Biochemist: The target is an ABM domain-containing protein from Actinomycetes: MSVQIVRFRTSPEQATAVAEQIRAVFSAVRATAPQGMHYTALRETDQPVFTPILELSDGAENPLPSIPSAAAFRDWLPSRTGDYPVPRSCTIVGRYSA

The starting binder is a nanobody: EVQLVESGGGLVQPGGSLTLSCAASGSTSNLYAMAWYRQAPGKKRELVAGIFNDGSINYMDSVKGRFTISRDNAKNSVYLQMNSLRAEDTAVYYCAAVKIVGRKASDYWGQGTLVTVSS

Folding the sequences together gives this model.
């Protein structure tokens, strides 16, 4: 299992448009139904700061580069943040599910 | 529904040129982006170039300066001019289109056109 996170900030004026684009990307991800992936995108309640979180099962390839709307969002995003956000690899140090 | 038809692939020698065309038909209003992907044997499909409805363009690093993407909005078509072709450019090239309506994105693919660069 691998985990990658990205954290990026937008202007307050652009935050709604970015959230709408994320929702559109998730509609395409659902329609594609890739296996071996857990995908979550968060926005901080009081800040225009977003944190997409991608978990991949062992042996699963990241499907997002081959989903055109997800790739388009990745390429569109720097015009809203000023820089291309850098993914960070993470190790799970704890998890609980009820 | 959007249909995409690629054309222009073929066999070319190293250093040669080809122009790929992709025509979109059907419900082509609200096309947010069109793009070229390629897939070489045994490799993952990779984005080559994209063009957005606002005219902005992105290229993969290895094709910058050699490939040019362009769009004819009246024909809902996108073109890929490929110059200075190399053996590593050999692949099936696919056209893709992204349609966004509200909070829904739909992705469409063409059938692909083969480009072979061989001496």
């Amino acid at each position: 299992m691998s985990v990658q996170i990205v954290r990026f900030r937008t202007s307050p004026e652009q935050a709604t448009a970015v959230a709408e684009q994320i929702r559109a990307v998730f509609s395409a991800v659902r329609a594609t139904a890739p296996q071996g992936m857990h995908y979550t995108a968060l926005r901080e309640t009081d800040q225009p700061v977003f944190t997409p979180i991608l978990e991949l099962s062992d042996g699963a390839e990241n499907p997002l580069p081959s989903i055109p709307s997800a790739a388009a969002f990745r390429d569109w995003l720097p015009s809203r943040t000023g820089d291309y956000p850098v993914p960070r690899s993470c190790t799970i140090v704890g998890r609980y599910s009820a | 529904e959007v249909q995409l038809v690629e054309s222009g692939g073929g066999l070319v020698q190293p250093g040669g040129s080809l122009t790929l065309s992709c025509a979109a038909s059907g419900s082509t209003s609200n096309l947010y982006a069109m793009a070229w992907y390629r897939q070489a044997p045994g490799k993952k499909r990779e984005l080559v170039a994209g063009i957005f409805n606002d005219g902005s363009i992105n290229y993969m690093d290895s094709v910058k300066g050699r490939f040019t993407i362009s769009r004819d909005n009246a024909k809902n078509s996108v073109y890929l001019q490929m110059n200075s072709l190399r053996a590593e450019d050999t692949a099936v090239y696919y056209c893709a289109a992204v349609k966004i309506v509200g909070r829904k994105a739909s992705d469409y693919w063409g059938q692909g056109t083969l480009v072979t660069v061989s001496s």

Where do they meet?

Structural biologist: On a mostly helical surface, around target residues Glu20 to Ala28 and Glu61 to Arg80. With each chain numbered sequentially, the binder's Tyr37, Ala96, Val98, Asp107 and Trp109 surround target Pro68. CDR1 and CDR2 face target Trp76, while CDR3 reaches target Glu20 and Ala24. All structures and outcomes here are computed predictions, not measurements.

Biochemist: Where does the binder's Phe52→Tyr/Asp107→Gly design stand relative to the start?

Structural biologist: Far behind in predicted binding. Originally, Phe52 rests against target Ala72, Asp75 and Trp76, while Asp107 touches target Pro68 and hydrogen-bonds to Ser69's backbone and side chain. Glycine cannot supply those bonds, but the design has no reliable pose, and either mutation could be responsible.

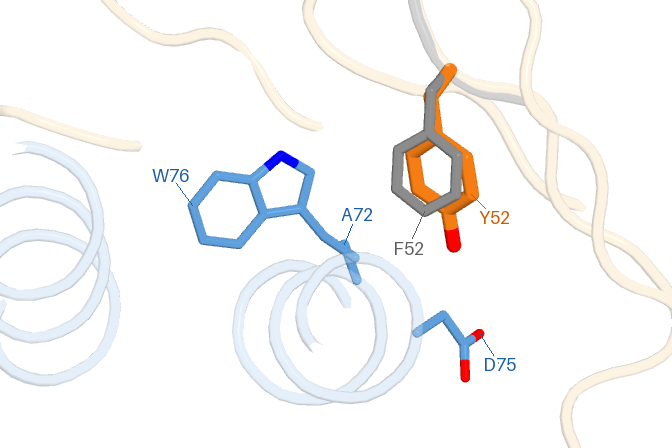
Phe52→Tyr is overlaid on the earlier pose, with the old side chain gray, the new one orange, and target Ala72, Asp75 and Trp76 blue. Each close-up shows one of several predicted models, with close polar atoms joined by dashes; the discussion ignores those that don't recur across predictions.

Biochemist: Is Tyr32→Phe worse at binding than the start?

Structural biologist: No, it is predicted to be better, and becomes the parent sequence for further mutations. This CDR1 ring gives up a hydrogen bond to target Trp76, but still lies against it and now meets target Ala72. That largely nonpolar patch may prefer a ring without a hydroxyl.

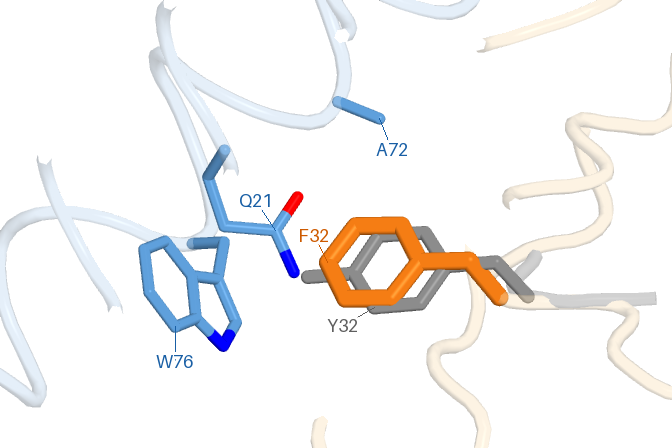
Tyr32→Phe is shown with target Gln21, Ala72 and Trp76.

Biochemist: Would Lys104→Phe/Asp107→Thr leave binding unaffected?

Structural biologist: No, predicted binding drops sharply, with no convincing placement of the binder. Lys104 only grazes target Ala24 and Ser27, so I suspect the loss of Asp107's bonds to target Ser69, although the two effects aren't separated.

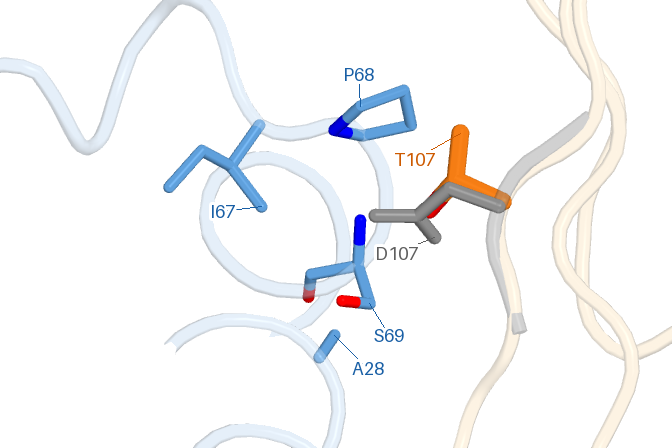
Asp107→Thr is overlaid on the earlier pose beside target Ala28, Ile67, Pro68 and Ser69.

Biochemist: Is Phe32→Tyr/Asn58→Leu a tighter or looser binder than the parent sequence?

Structural biologist: Much looser, as modelled, and its position is uncertain. Leucine cannot reproduce the hydrogen bond from Asn58, in CDR2, to target Asp75. Since the start docks with Tyr32, a greasy side chain beside that carboxylate probably adds to the cost of restoring the hydroxyl.

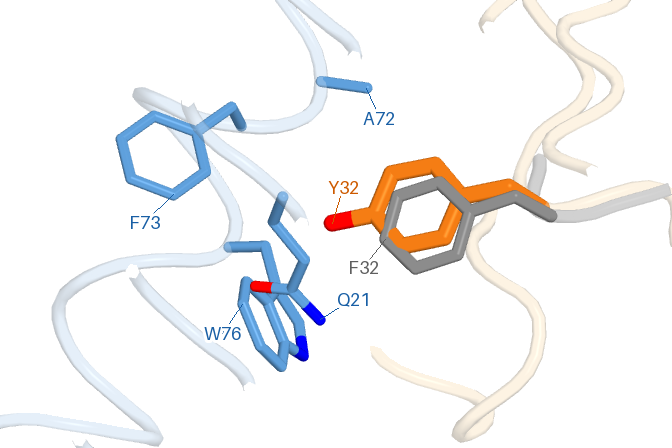
Phe32→Tyr is shown with target Gln21, Ala72, Phe73 and Trp76.

Biochemist: Does Asn58→Tyr/Asp107→Ser make the binder stickier?

Structural biologist: No, it is predicted to be far less sticky, with no dependable pose. The binder's hydrogen-bond partners for target Asp75 and Ser69 change together. Serine is polar, but may be too short to stand in for aspartate.

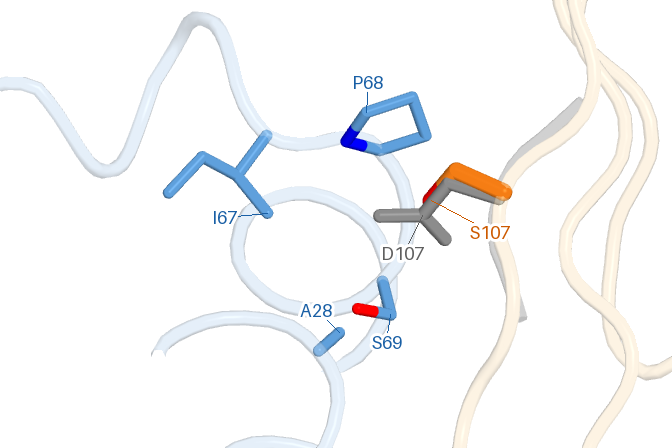
Asp107→Ser is overlaid on the earlier pose beside target Ala28, Ile67, Pro68 and Ser69.

Biochemist: Would you estimate that Ala105→Trp strengthens, weakens or preserves binding?

Structural biologist: Weakens it greatly, by this prediction. Ala105, in CDR3, nestles against target Ala24, and its backbone hydrogen-bonds to that residue and target Ser27. The new contacts can't be trusted, but a bulky indole probably prevents so close an approach to the helix.

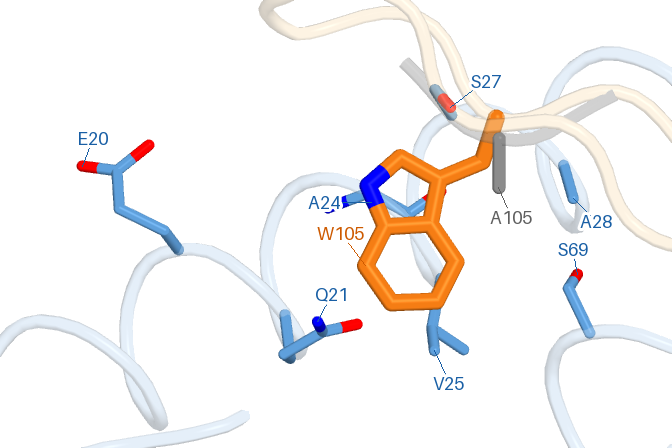
Ala105→Trp is overlaid on the earlier pose near target Ala24, Val25, Ser27 and Ser69.

Biochemist: Where does Asn58→Tyr/Arg103→Val stand against the parent sequence?

Structural biologist: Behind it in predicted binding. Tyr58 touches target Asp75 without the hydrogen bond. Val103 still meets target Glu20 and Arg23, shedding a like-charge pairing with Arg23 but also the salt bridge to Glu20. Either lost bond could matter. Because this design docks with Tyr58, Asp107→Ser looks the likelier cause of the earlier pair's collapse.

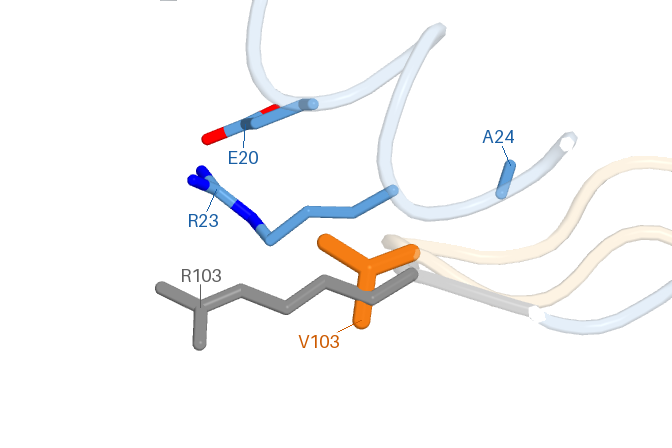
Arg103→Val is shown with target Glu20, Arg23 and Ala24.

Biochemist: Is Lys104→Arg worse at binding?

Structural biologist: No, it is predicted to be about equivalent, and the parent sequence stays. Both residues are positively charged and merely brush target Ala24 and Ser27, so little changes.

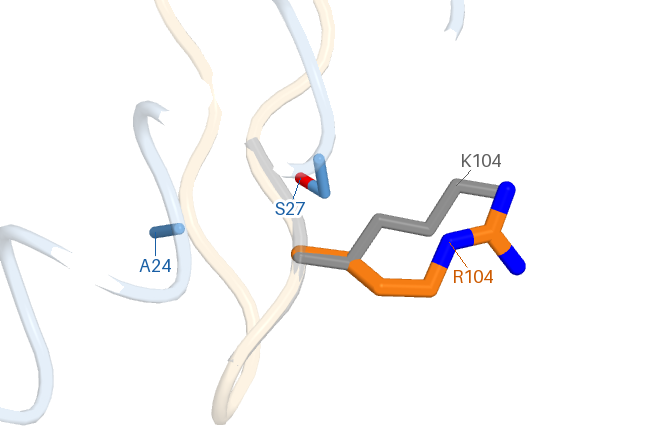
Lys104→Arg is shown with target Ala24 and Ser27.

Biochemist: Is it true that Asn58→His/Ala105→Ser leaves binding unaffected?

Structural biologist: No, predicted binding rises, making this the parent sequence. Ser105 loses the backbone bond to target Ala24, but stays against it, keeps the bond to target Ser27 and adds one to target Ser69. His58 contacts target Asp75 without asparagine's hydrogen bond. The small added hydroxyl is a plausible benefit, though neither mutation can take sole credit.

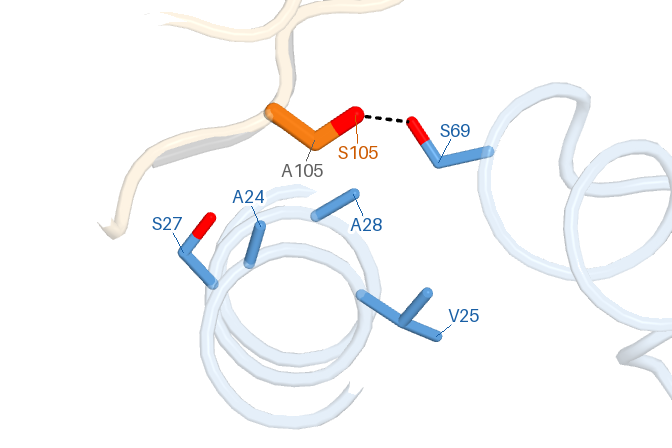
Ala105→Ser is shown with target Ala24, Ser27 and Ser69.

Biochemist: Is the Asp107→Tyr design tighter or looser?

Structural biologist: Far looser in the prediction, with no credible docking. Here the loss belongs to position 107 alone. A compact carboxylate can accept hydrogen bonds from both the backbone and hydroxyl of target Ser69, an arrangement a large ring presumably cannot match.

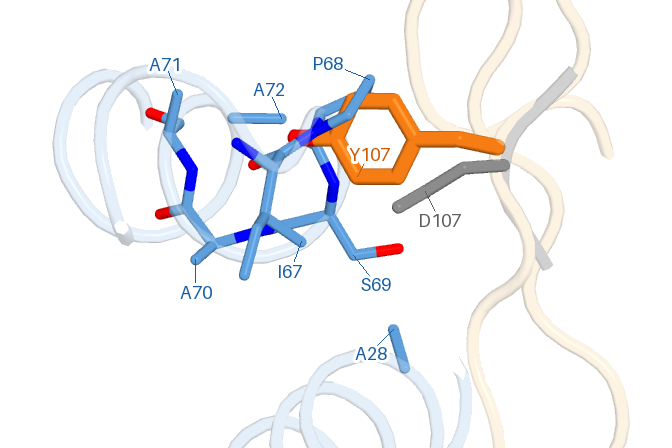
Asp107→Tyr is overlaid on the earlier pose near target Ile67, Pro68 and Ser69.

Biochemist: Does His58→Ala make the binder stickier?

Structural biologist: No, less sticky, as computed. Both residues touch target Asp75, so the contacts don't explain the drop. Alanine may simply offer too little surface or polarity.

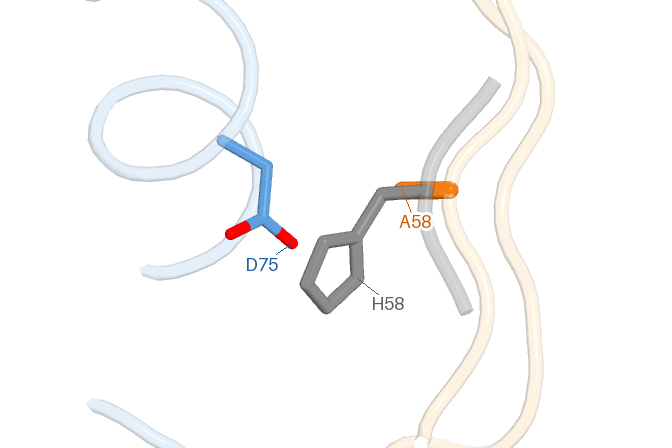
His58→Ala is shown with target Asp75.

Biochemist: What is your estimate for His58→Pro/Val98→Tyr: strengthened, weakened or preserved binding?

Structural biologist: Greatly weakened, by this prediction, and no pose is convincing. In the parent sequence, His58 meets target Asp75 and Val98 fits against target Pro68 and Ser69. Tyrosine could crowd that spot, proline could distort the binder's backbone, or both.

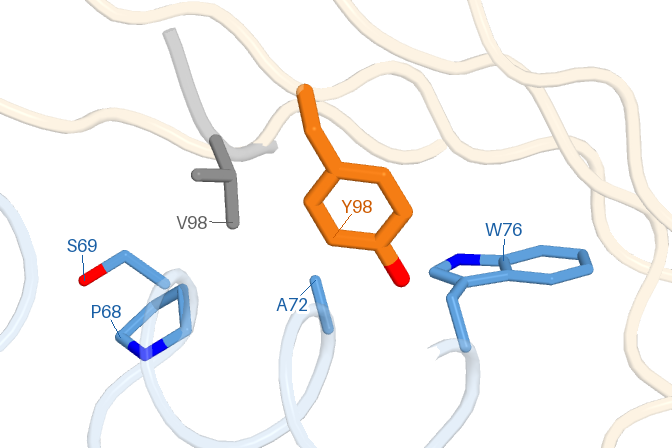
Val98→Tyr is shown with target Pro68, Ser69, Ala72 and Trp76.

Biochemist: Where does Asp54→Phe/Asp107→Phe stand?

Structural biologist: Far behind the parent sequence in modelled binding, without a settled placement. Asp54, in CDR2, forms a salt bridge with target Arg80, and Asp107 bonds to target Ser69. Phenylalanine can do neither job, although position 54's share of the loss is unknown.

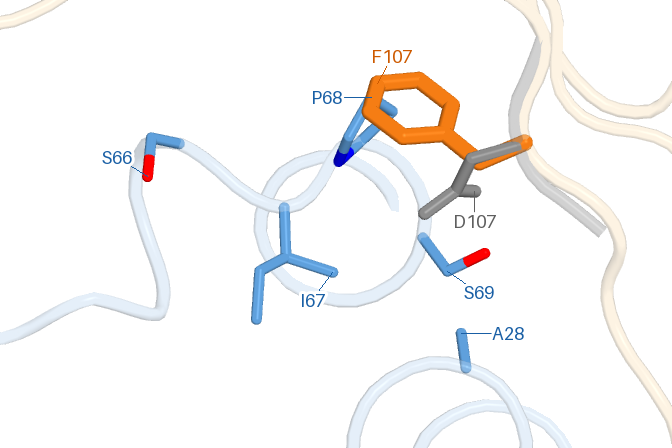
Asp107→Phe is overlaid on the earlier pose near target Ser66, Ile67, Pro68 and Ser69.

Biochemist: Is Ile100→Leu a worse binder than the parent sequence?

Structural biologist: No, the predictions are roughly level, and Ile100 stays. This CDR3 residue skims target Gln21 and Ala24. Leucine leans more fully on Gln21, but exchanging similar hydrophobic groups here apparently achieves little.

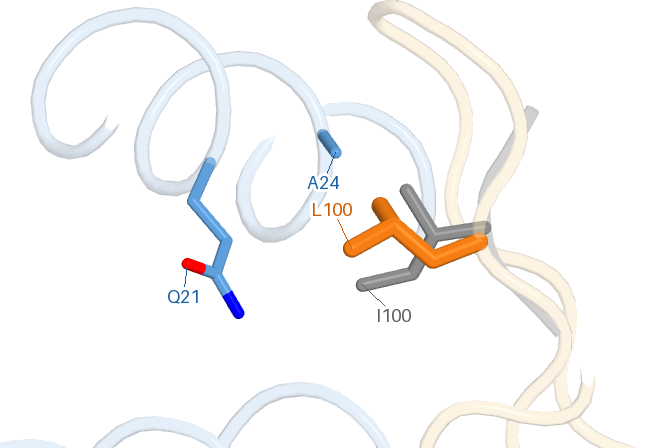
Ile100→Leu is shown with target Gln21 and Ala24.

Biochemist: Would Ser105→Tyr leave binding unaffected?

Structural biologist: No, binding is expected to drop. Tyr105 contacts target Ala24, Val25 and Ser69, with backbone bonds to target Ala24 and Ser27, and binder Lys104 now rests on Ser27 too. However, position 105's hydrogen bond to target Ser69 disappears, as does binder Arg103's packing against target Arg23. The extra contact seemingly fails to repay the cost of accommodating a ring.

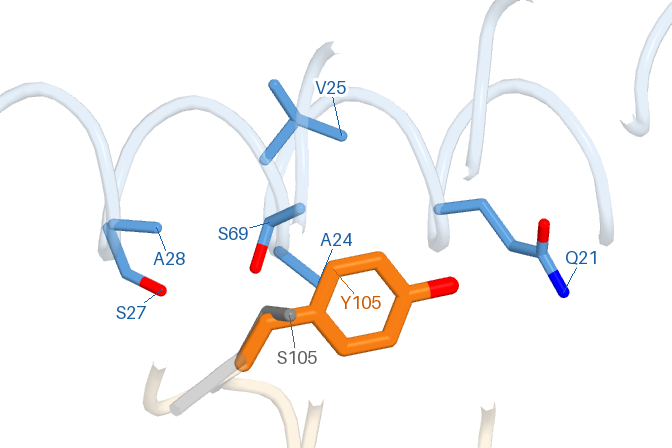
Ser105→Tyr is shown with target Ala24, Val25, Ser27 and Ser69.

Biochemist: Is Phe52→Ile/His58→Asn tighter or looser than the parent sequence?

Structural biologist: Tighter, as predicted, and both mutations are kept. Ile52 covers target Ala72, Asp75 and Trp76, as phenylalanine does, and Asn58 touches target Asp75 without recovering its earlier hydrogen bond. These unchanged partners leave the gain unexplained. A branched side chain might fit better at 52, but its effect isn't isolated.

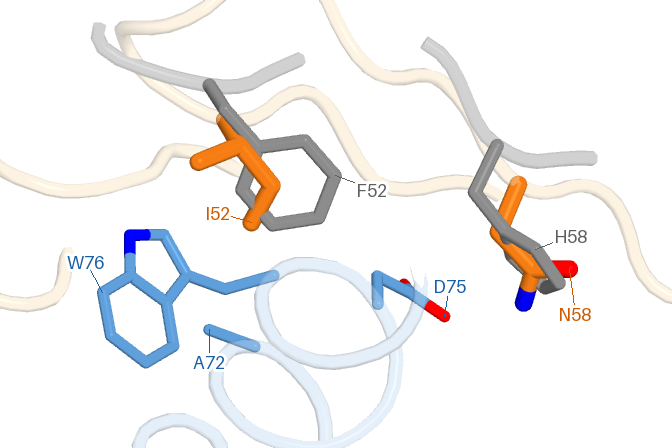
Phe52→Ile/His58→Asn is shown with target Ala72, Asp75 and Trp76.

Biochemist: Which design ranks highest overall?

Structural biologist: That one, which differs from the start by Tyr32→Phe/Phe52→Ile/Ala105→Ser. Its predicted binding is far better than the start's, and its interface is modelled with confidence: EVQLVESGGGLVQPGGSLTLSCAASGSTSNLFAMAWYRQAPGKKRELVAGIINDGSINYMDSVKGRFTISRDNAKNSVYLQMNSLRAEDTAVYYCAAVKIVGRKSSDYWGQGTLVTVSS

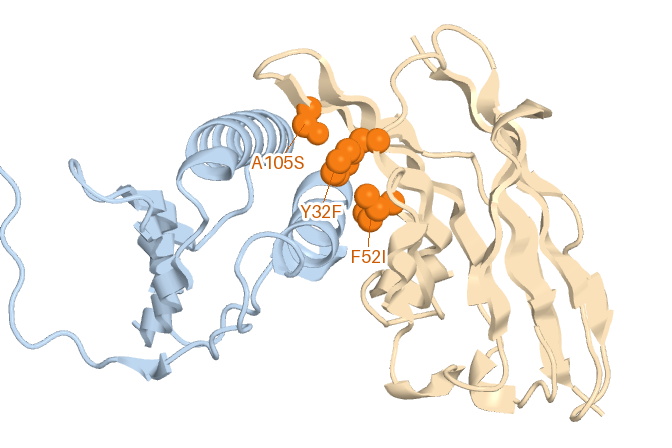
The whole complex shows the target in pale blue and the binder in pale orange, with side chains that differ from the start as orange spheres.

Biochemist: So what does this target want from a binder?

Structural biologist: The predictions favor keeping Asp107 against target Pro68 and Ser69, since every design replacing it falls far behind. Binder Tyr37, Ala96, Val98 and Trp109 complete the enclosure of that proline, though none is varied alone.

Against target Ala72 and Trp76, they favor nonpolar side chains: Phe32, and Ile52 when accompanied by Asn58. Position 58 does best with polar asparagine or histidine beside target Asp75, and 105 with something small, particularly a serine reaching target Ser69. The best design also has salt bridges from binder Lys44, Asp54 and Arg103 to target Glu61, Arg80 and Glu20, respectively, whose individual worth is untested.

Binder positions 100 and 104 tolerate conservative mutations. The predictions argue against large rings at 105 or 107 and alanine at 58, and, less certainly, against leucine or proline at 58 and extra bulk at 98.